Substitutions in a minibinder against a pyridoxamine 5'-phosphate oxidase domain protein

The target was a bacterial pyridoxamine 5'-phosphate oxidase N-terminal domain-containing protein.

Target sequence: MTALDPAARELLEKAEFVAIVTQGPDGPHLVGNWCDYARRIGIDDERIVFPAGHYERTEENLKRDSRIQLMAASRAVRGSRGPGQGGVIHGKGSVQVEGELAARAKAVFPWARGALVIEVERCEMQL

Starting binder sequence: SEGESNLSEEELRMTGQMMAKAFDDLAGGKDIEAQVKAILKRLSKQEQKALRALVEFLKNGKIDPNYIEDVHDLLQRFAPFMGLFQ

Backbone model:
């Protein structure tokens, strides 16, 4: 029932750098974040929350087309699984500059202007 | 064979432009494009294969799962352009 299956949750617990893709009028827009930040704000069965620093283009893109993809990978377990673990998480995103999740992000990361919130829809996992 | 193992000058130019547009501007886009192209010019053969997979992922959201780690590693070279700094 949950969009974040156990494999995706394990990846988010181990990964560090996350690439984040949204779609703009002139093509894709690419930003990054850290899974450690999301772990400190909140990850649950259907939602991932990152602190939003600037992210103005990301915010604009998501207002027009809420599709978002996250790419993460981890080699925290050195070679025990061959090429490691990787995955792509697909969902609907928004940048929330006020409200409960924005307040939570700002409490943990005072430099944040809000929260990037992903409602997870599906995951593609490398074994 | 050179197109299979190395990016042509045209591929580097086109990819550099596309990626620079995908990142946040620091100084109006042109500085980012030159910096991106400089990185692309120095990629190893393995990194060039990852770059092609990255381009497909950005354009249509598809990726061969076996390339995810390599693409992820490649993206870290562009981290300064990805809004990770306050």
């Amino acid at each position: 029932m949950t969009a974040l299956d156990p494999a995706a949750r394990e990846l988010l617990e181990k990964a560090e750098f996350v690439a984040i893709v949204t779609q703009g009028p002139d093509g894709p827009h690419l930003v990054g974040n850290w899974c450690d930040y999301a772990r400190r704000i909140g990850i649950d069965d259907e939602r991932i929350v990152f602190p939003a620093g600037h992210y103005e283009r990301t915010e604009e893109n998501l207002k027009r087309d809420s599709r978002i993809q996250l790419m993460a990978a981890s080699r925290a377990v050195r070679g025990s699984r061959g090429p490691g673990q990787g995955g792509v998480i697909h969902g609907k995103g928004s940048v929330q500059v006020e409200g409960e999740l924005a307040a939570r992000a700002k409490a943990v990361f005072p430099w944040a202007r809000g929260a990037l919130v992903i409602e997870v829809e599906r995951c593609e996992m490398q074994l | 064979s050179e197109g299979e193992s190395n990016l042509s000058e045209e591929e580097l130019r086109m990819t550099g432009q596309m990626m620079a547009k995908a990142f946040d501007d620091l100084a109006g886009g042109k500085d980012i494009e030159a910096q991106v192209k400089a990185i692309l010019k120095r990629l190893s053969k393995q990194e060039q294969k990852a770059l092609r997979a990255l381009v497909e992922f950005l354009k249509n959201g598809k990726i061969d799962p076996n390339y995810i780690e390599d693409v992820h590693d490649l993206l870290q070279r562009f981290a300064p352009f990805m809004g990770l700094f306050q």

Every structure and binding outcome described here was predicted by computation, and none was measured.

The first variant carried Gly28→Asn in the binder's first helix, where glycine had no consistent contact with the target. It scored far above the starting design. Asn28 hydrogen bonded to target Arg57, and the binder shifted: its Ala22 gave up hydrogen bonds to target His29 and Leu30, while its Ala27 and Gly29 paired backbones with target Gly27 and Asp26, respectively. The new side chain may have anchored a better alignment along that target loop. This variant became the template, the best design so far and the base for further substitutions.

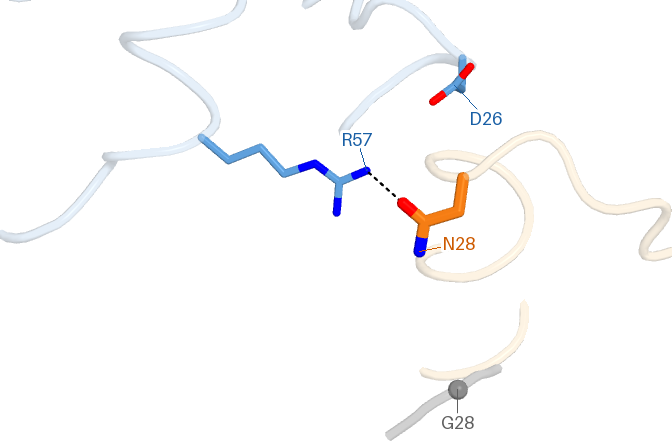
Gly28→Asn near target Asp26 and Arg57, with the old binder laid onto the new pose, the old residue in gray, the new one in orange and target residues in blue. The close-ups each come from a single predicted structure, whose polar contacts are dashed; the text goes by what most predictions agree on, which may be fewer bonds.

In the binder's third helix, Leu58→Phe replaced a side chain resting on target Val21 and Pro28. The substitution was predicted to impair binding severely. Phenylalanine touched target Pro28, His29 and Leu30 but not Val21, and binder Gly61 lost its backbone hydrogen bond to target Gln69. The ring was probably too bulky to sit where leucine had.

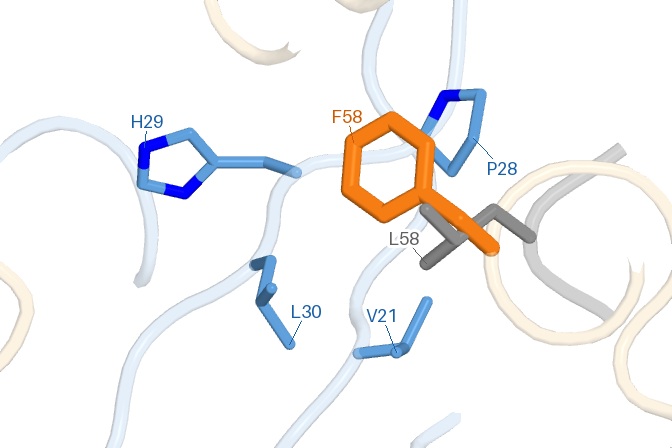
Leu58→Phe with target Val21, Pro28, His29 and Leu30.

Ile68→Val shortened a residue in the binder's fourth helix that lay against target Met71, Gly86, Gly87 and Val88. This variant scored about level with the template and was not kept. Valine retained all of those partners except Val88, so a slightly smaller branched hydrocarbon apparently covered the patch well enough.

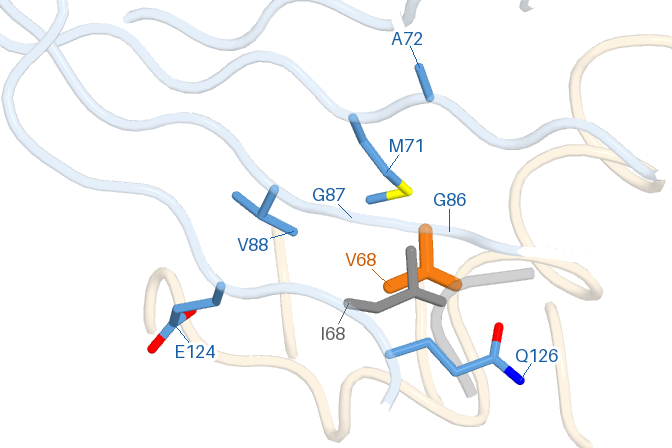
Ile68→Val among target residues including Met71, Gly86, Gly87 and Val88.

Phe57→Leu, in the third helix, removed a binder ring that contacted target Gln69, Met71 and Val88. The result scored far below the template. Leucine only grazed Gln69 and Met71 and did not reach Val88, suggesting that these target strands needed the length and broad face of phenylalanine.

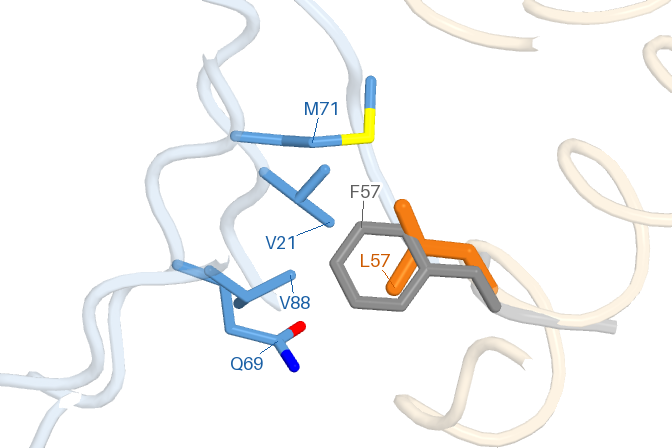
Phe57→Leu beside target Val21, Gln69, Met71 and Val88.

In the loop after the binder's first helix, Gly29→Tyr added a large side chain to a residue whose backbone hydrogen bonded to that of target Asp26. Predicted binding was greatly impaired. The hydrogen bond survived and tyrosine also leaned against Asp26, so these contacts did not explain the drop. Glycine can adopt backbone angles that strain other residues, and the loop may have needed that freedom.

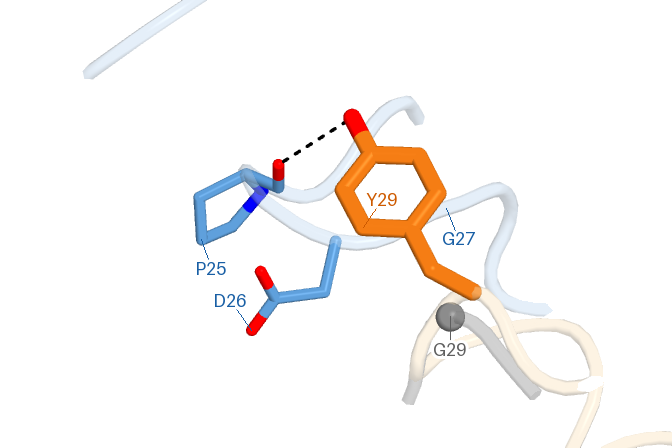
Gly29→Tyr next to target Pro25, Asp26 and Gly27.

Ala27→Lys changed a position in the binder's first helix whose backbone hydrogen bonded to target Gly27 and Arg57. It scored below the template. Lysine kept the Gly27 bond and lay along target Pro28 and His29, but brought its positive charge close to Arg57. That arginine lost both its salt bridge with binder Asp24 and its hydrogen bond with binder Asn28, making charge repulsion a likely cause.

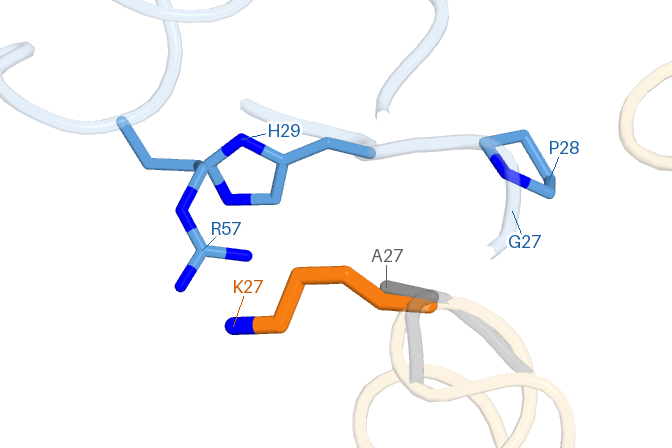
Ala27→Lys with target Gly27, Pro28, His29 and Arg57.

Earlier in the same helix, Phe23→His exchanged a ring touching target Leu30 for a smaller, more polar one. Predicted binding was essentially unchanged, and the template kept phenylalanine. Histidine still touched Leu30 and added a hydrogen bond to its backbone. That bond may only have offset the cost of taking a polar ring out of water, or the contacts lost elsewhere.

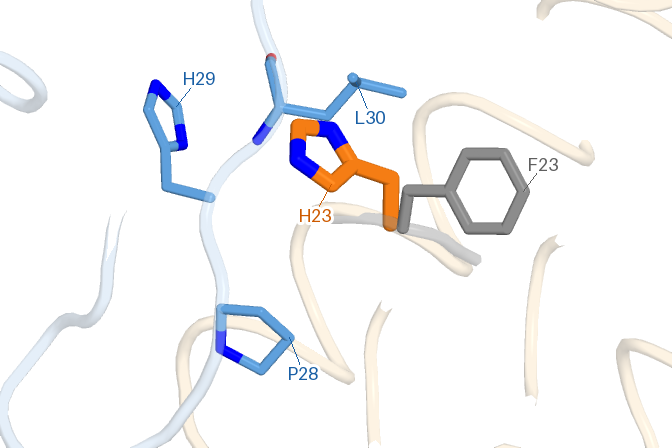
Phe23→His alongside target Pro28, His29 and Leu30.

Leu75→Glu put a negative charge in the binder's fourth helix, where leucine had met the ring of target Phe17. The variant scored far below the template. It could not be placed reliably on the target, leaving no new contacts to interpret. A plausible reason was the cost of stripping water from a carboxylate to set it against a nonpolar surface.

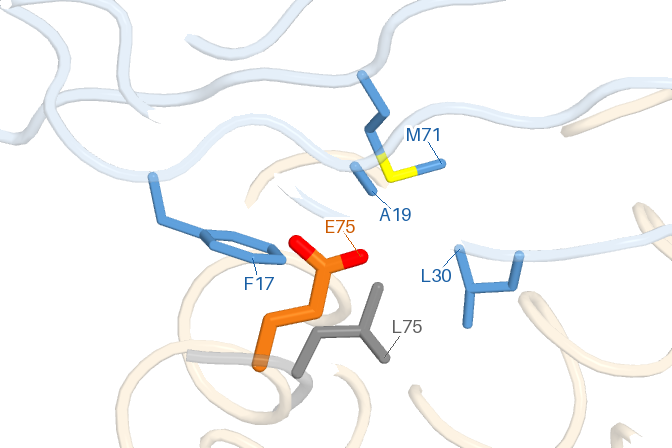
Leu75→Glu laid onto the template's pose, with target Phe17, Ala19, Leu30 and Met71.

Back in the binder's first helix, Leu26→Arg replaced a side chain that sat against target Pro28. This was predicted to impair binding. Arginine still reached Pro28, and the mixed gains and losses elsewhere gave no clear explanation. A flexible, charged side chain may have been a poorer partner than leucine for proline's nonpolar ring.

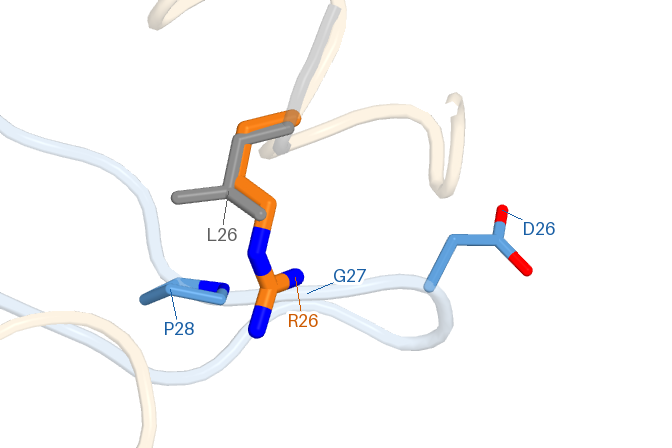
Leu26→Arg near target Asp26, Gly27 and Pro28.

Phe85→Trp enlarged a ring in the binder's C-terminal tail that contacted target Phe17, Gly32, Asn33 and Trp34. It scored much like the template and was not carried forward. Tryptophan held the same partners apart from Asn33, and binder Asp70 gained a salt bridge with target Arg75. The site seemed to accept a larger aromatic without rewarding it.

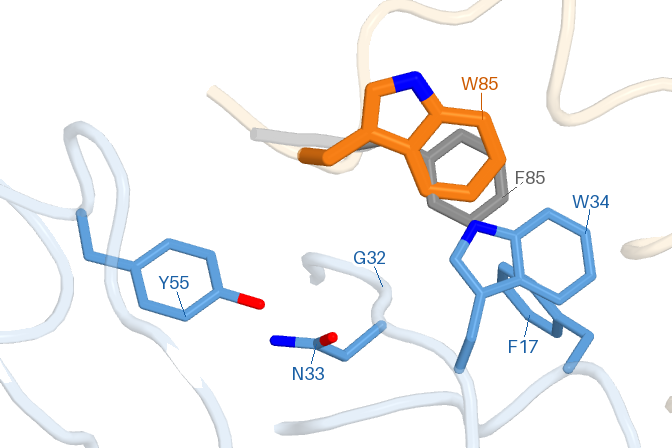
Phe85→Trp with target Phe17, Gly32, Asn33, Trp34 and Tyr55.

Leu75→Asp placed a shorter acid at the fourth-helix position where leucine touched target Phe17. A large impairment of binding was predicted. As with glutamate, no dependable arrangement of the complex emerged. The similar outcomes pointed to the charge, or the loss of hydrophobic surface, more than to side-chain length.

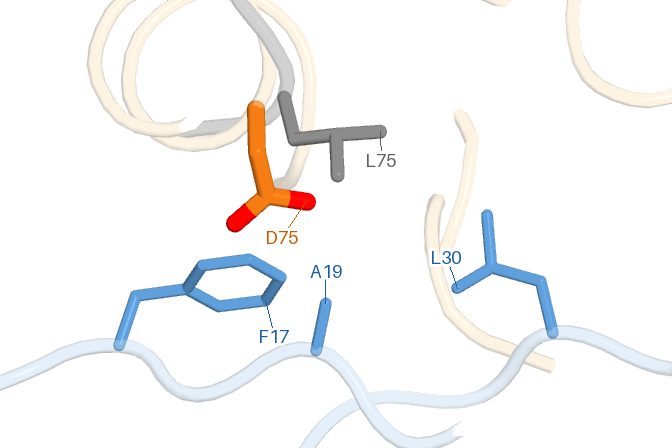
Leu75→Asp superimposed on the template's pose, with target Phe17, Ala19 and Leu30.

Leu75→Phe swapped that same binder leucine, beside target Phe17, for an aromatic residue. The variant scored below the template, though by less than the acids. The ring reached target Ala19 and Leu30 as well as Phe17, but binder Phe57 and Gly61 lost touch with target Gln69, and binder Ile68 with target Val88. Nonpolar chemistry apparently suited the site, while the extra bulk may have displaced neighboring contacts.

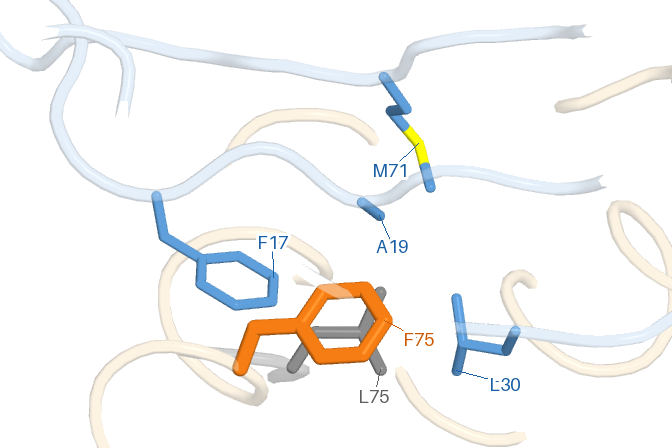
Leu75→Phe facing target Phe17, Ala19, Leu30 and Met71.

With Leu26→His, a polar ring took the place of the first-helix leucine that rested on target Pro28. The design scored far below the template. Histidine still touched Pro28 and no other contacts changed, so they offered no explanation. Taken with the arginine variant, the result suggested a preference for a nonpolar side chain here.

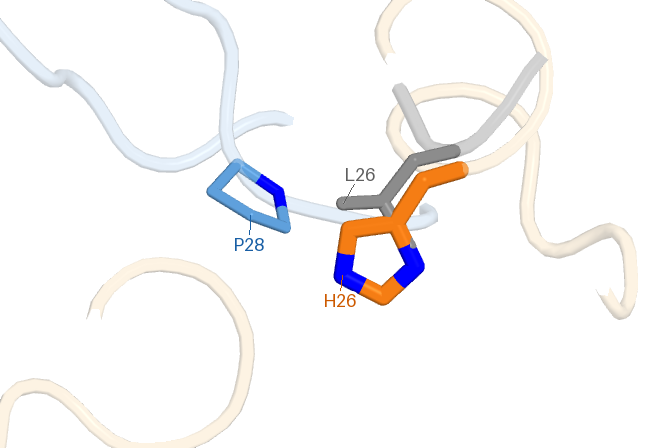
Leu26→His beside target Pro28.

Ile68→Asn introduced an amide where the binder's fourth helix covered target Met71, Gly86, Gly87 and Val88. It was predicted to impair binding strongly. Asparagine touched only target Gly86 and Gln126, and farther away, binder Asn28 and Gly29 lost their hydrogen bonds to target Arg57 and Asp26. Since valine had been tolerated, hydrophobic character probably mattered more than exact size, and may have helped seat the whole binder.

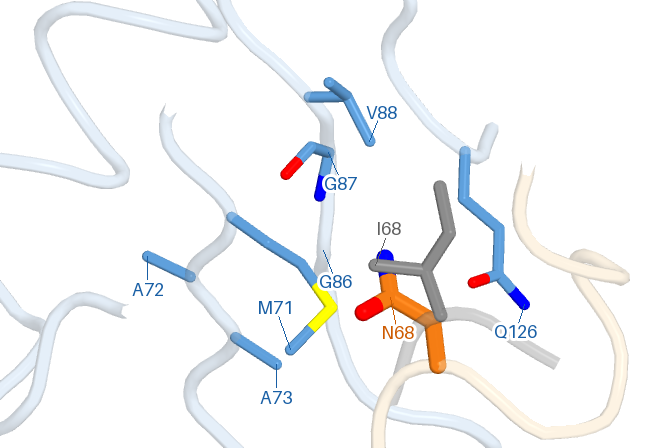
Ile68→Asn among target residues including Met71, Gly86, Gly87, Val88 and Gln126.

One position along, Glu69→Leu removed a binder residue that formed a salt bridge with target Arg75, touched target Ala73 and Gly84, and hydrogen bonded through its backbone to target Gln126. This variant scored above the template. Leucine nestled against target Ser74, Arg75, Gly84 and Leu127, while binder Asp70 and Asp73 formed salt bridges with Arg75. With those acids available, the glutamate's charge was perhaps worth less than a nonpolar fit. The design carrying both Asn28 and Leu69 became the template.

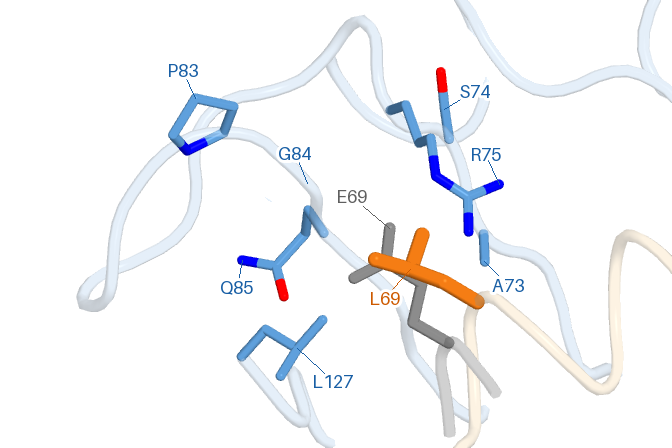
Glu69→Leu with target residues including Ala73, Ser74, Arg75, Gly84 and Leu127.

Gln76→Ile, farther along the binder's fourth helix, replaced a residue that touched and hydrogen bonded to target Glu16. It scored about the same as the new template, which retained glutamine. Isoleucine contacted target Phe17 and Trp34 instead, and binder Ala79 lost its contact with Phe17. The polar interaction seemed to have been traded for nonpolar ones of similar value.

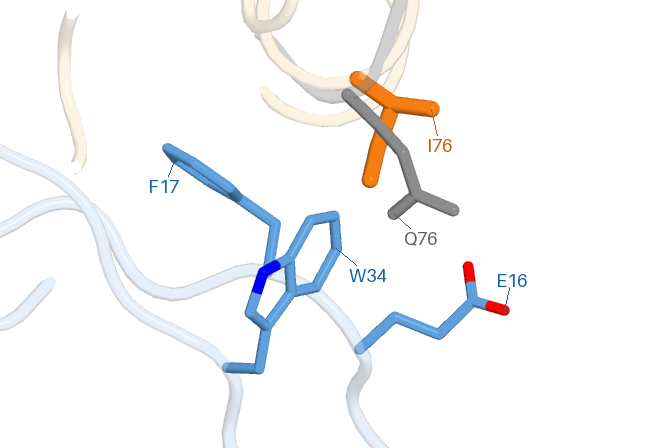
Gln76→Ile near target Glu16, Phe17 and Trp34.

Gly61→Ala added a methyl group in the loop after the binder's third helix, where glycine only brushed target Gln69. The substitution was predicted to impair binding drastically. The binder's position on the target became uncertain, so no contacts could account for the result. The loop may have required a conformation accessible mainly to glycine, or there may have been no room for a side chain.

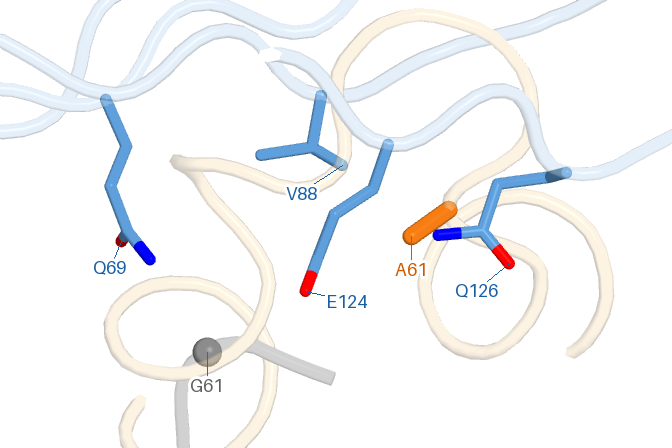
Gly61→Ala overlaid on the template's pose, with target Gln69, Val88, Glu124 and Gln126.

Gln76→Tyr put an aromatic ring in place of the fourth-helix glutamine that hydrogen bonded to target Glu16. Predicted binding hardly moved, and the template stayed as it was. Tyrosine lay against target Glu16 and Phe17 without the hydrogen bond, while binder Ala79 and Leu84 lost contact with Phe17. As with isoleucine, the gains and losses apparently canceled.

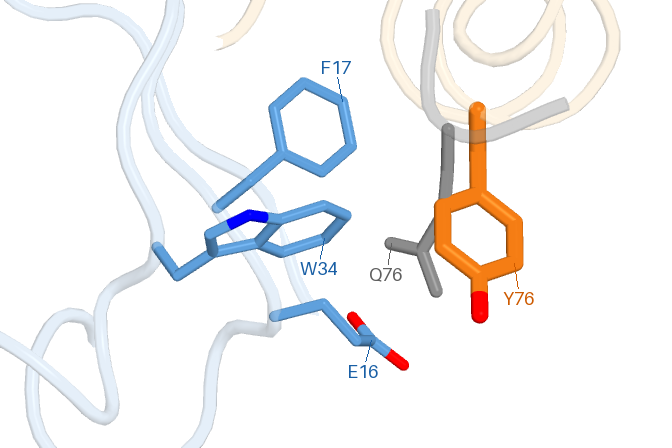
Gln76→Tyr with target Glu16, Phe17 and Trp34.

The best design overall combined Gly28→Asn and Glu69→Leu. It scored far above the starting design, and its interface was predicted with confidence.

Final binder sequence: SEGESNLSEEELRMTGQMMAKAFDDLANGKDIEAQVKAILKRLSKQEQKALRALVEFLKNGKIDPNYILDVHDLLQRFAPFMGLFQ

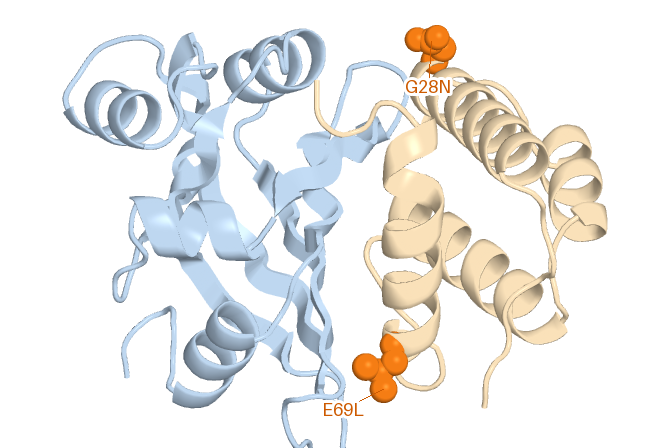
The whole final complex, with the target in pale blue, the binder in pale orange and the side chains that differ from the start as orange spheres.

The predictions favored a binder that covered the target's strands with hydrophobic side chains of well-matched size. That meant phenylalanine at binder position 57 against target Met71 and Val88, leucine at 58 against target Val21, isoleucine or valine at 68 over target Met71, Gly86 and Gly87, and leucine at 75 against target Phe17. Around these, they favored leucine at binder position 26 on target Pro28, asparagine at 28 to hydrogen bond with target Arg57, and leucine at 69, with nearby aspartates pairing with target Arg75. Binder positions 23 and 85 each accepted another ring, and 76 accepted polar, aliphatic and aromatic side chains.

On the binder, the predictions disfavored acids at 75, asparagine at 68, polar or charged residues at 26, and a positive charge at 27, close to target Arg57. They also argued against enlarging Leu58 or Leu75 to phenylalanine or shrinking Phe57 to leucine, and favored leaving the loop glycines at 29 and 61 in place.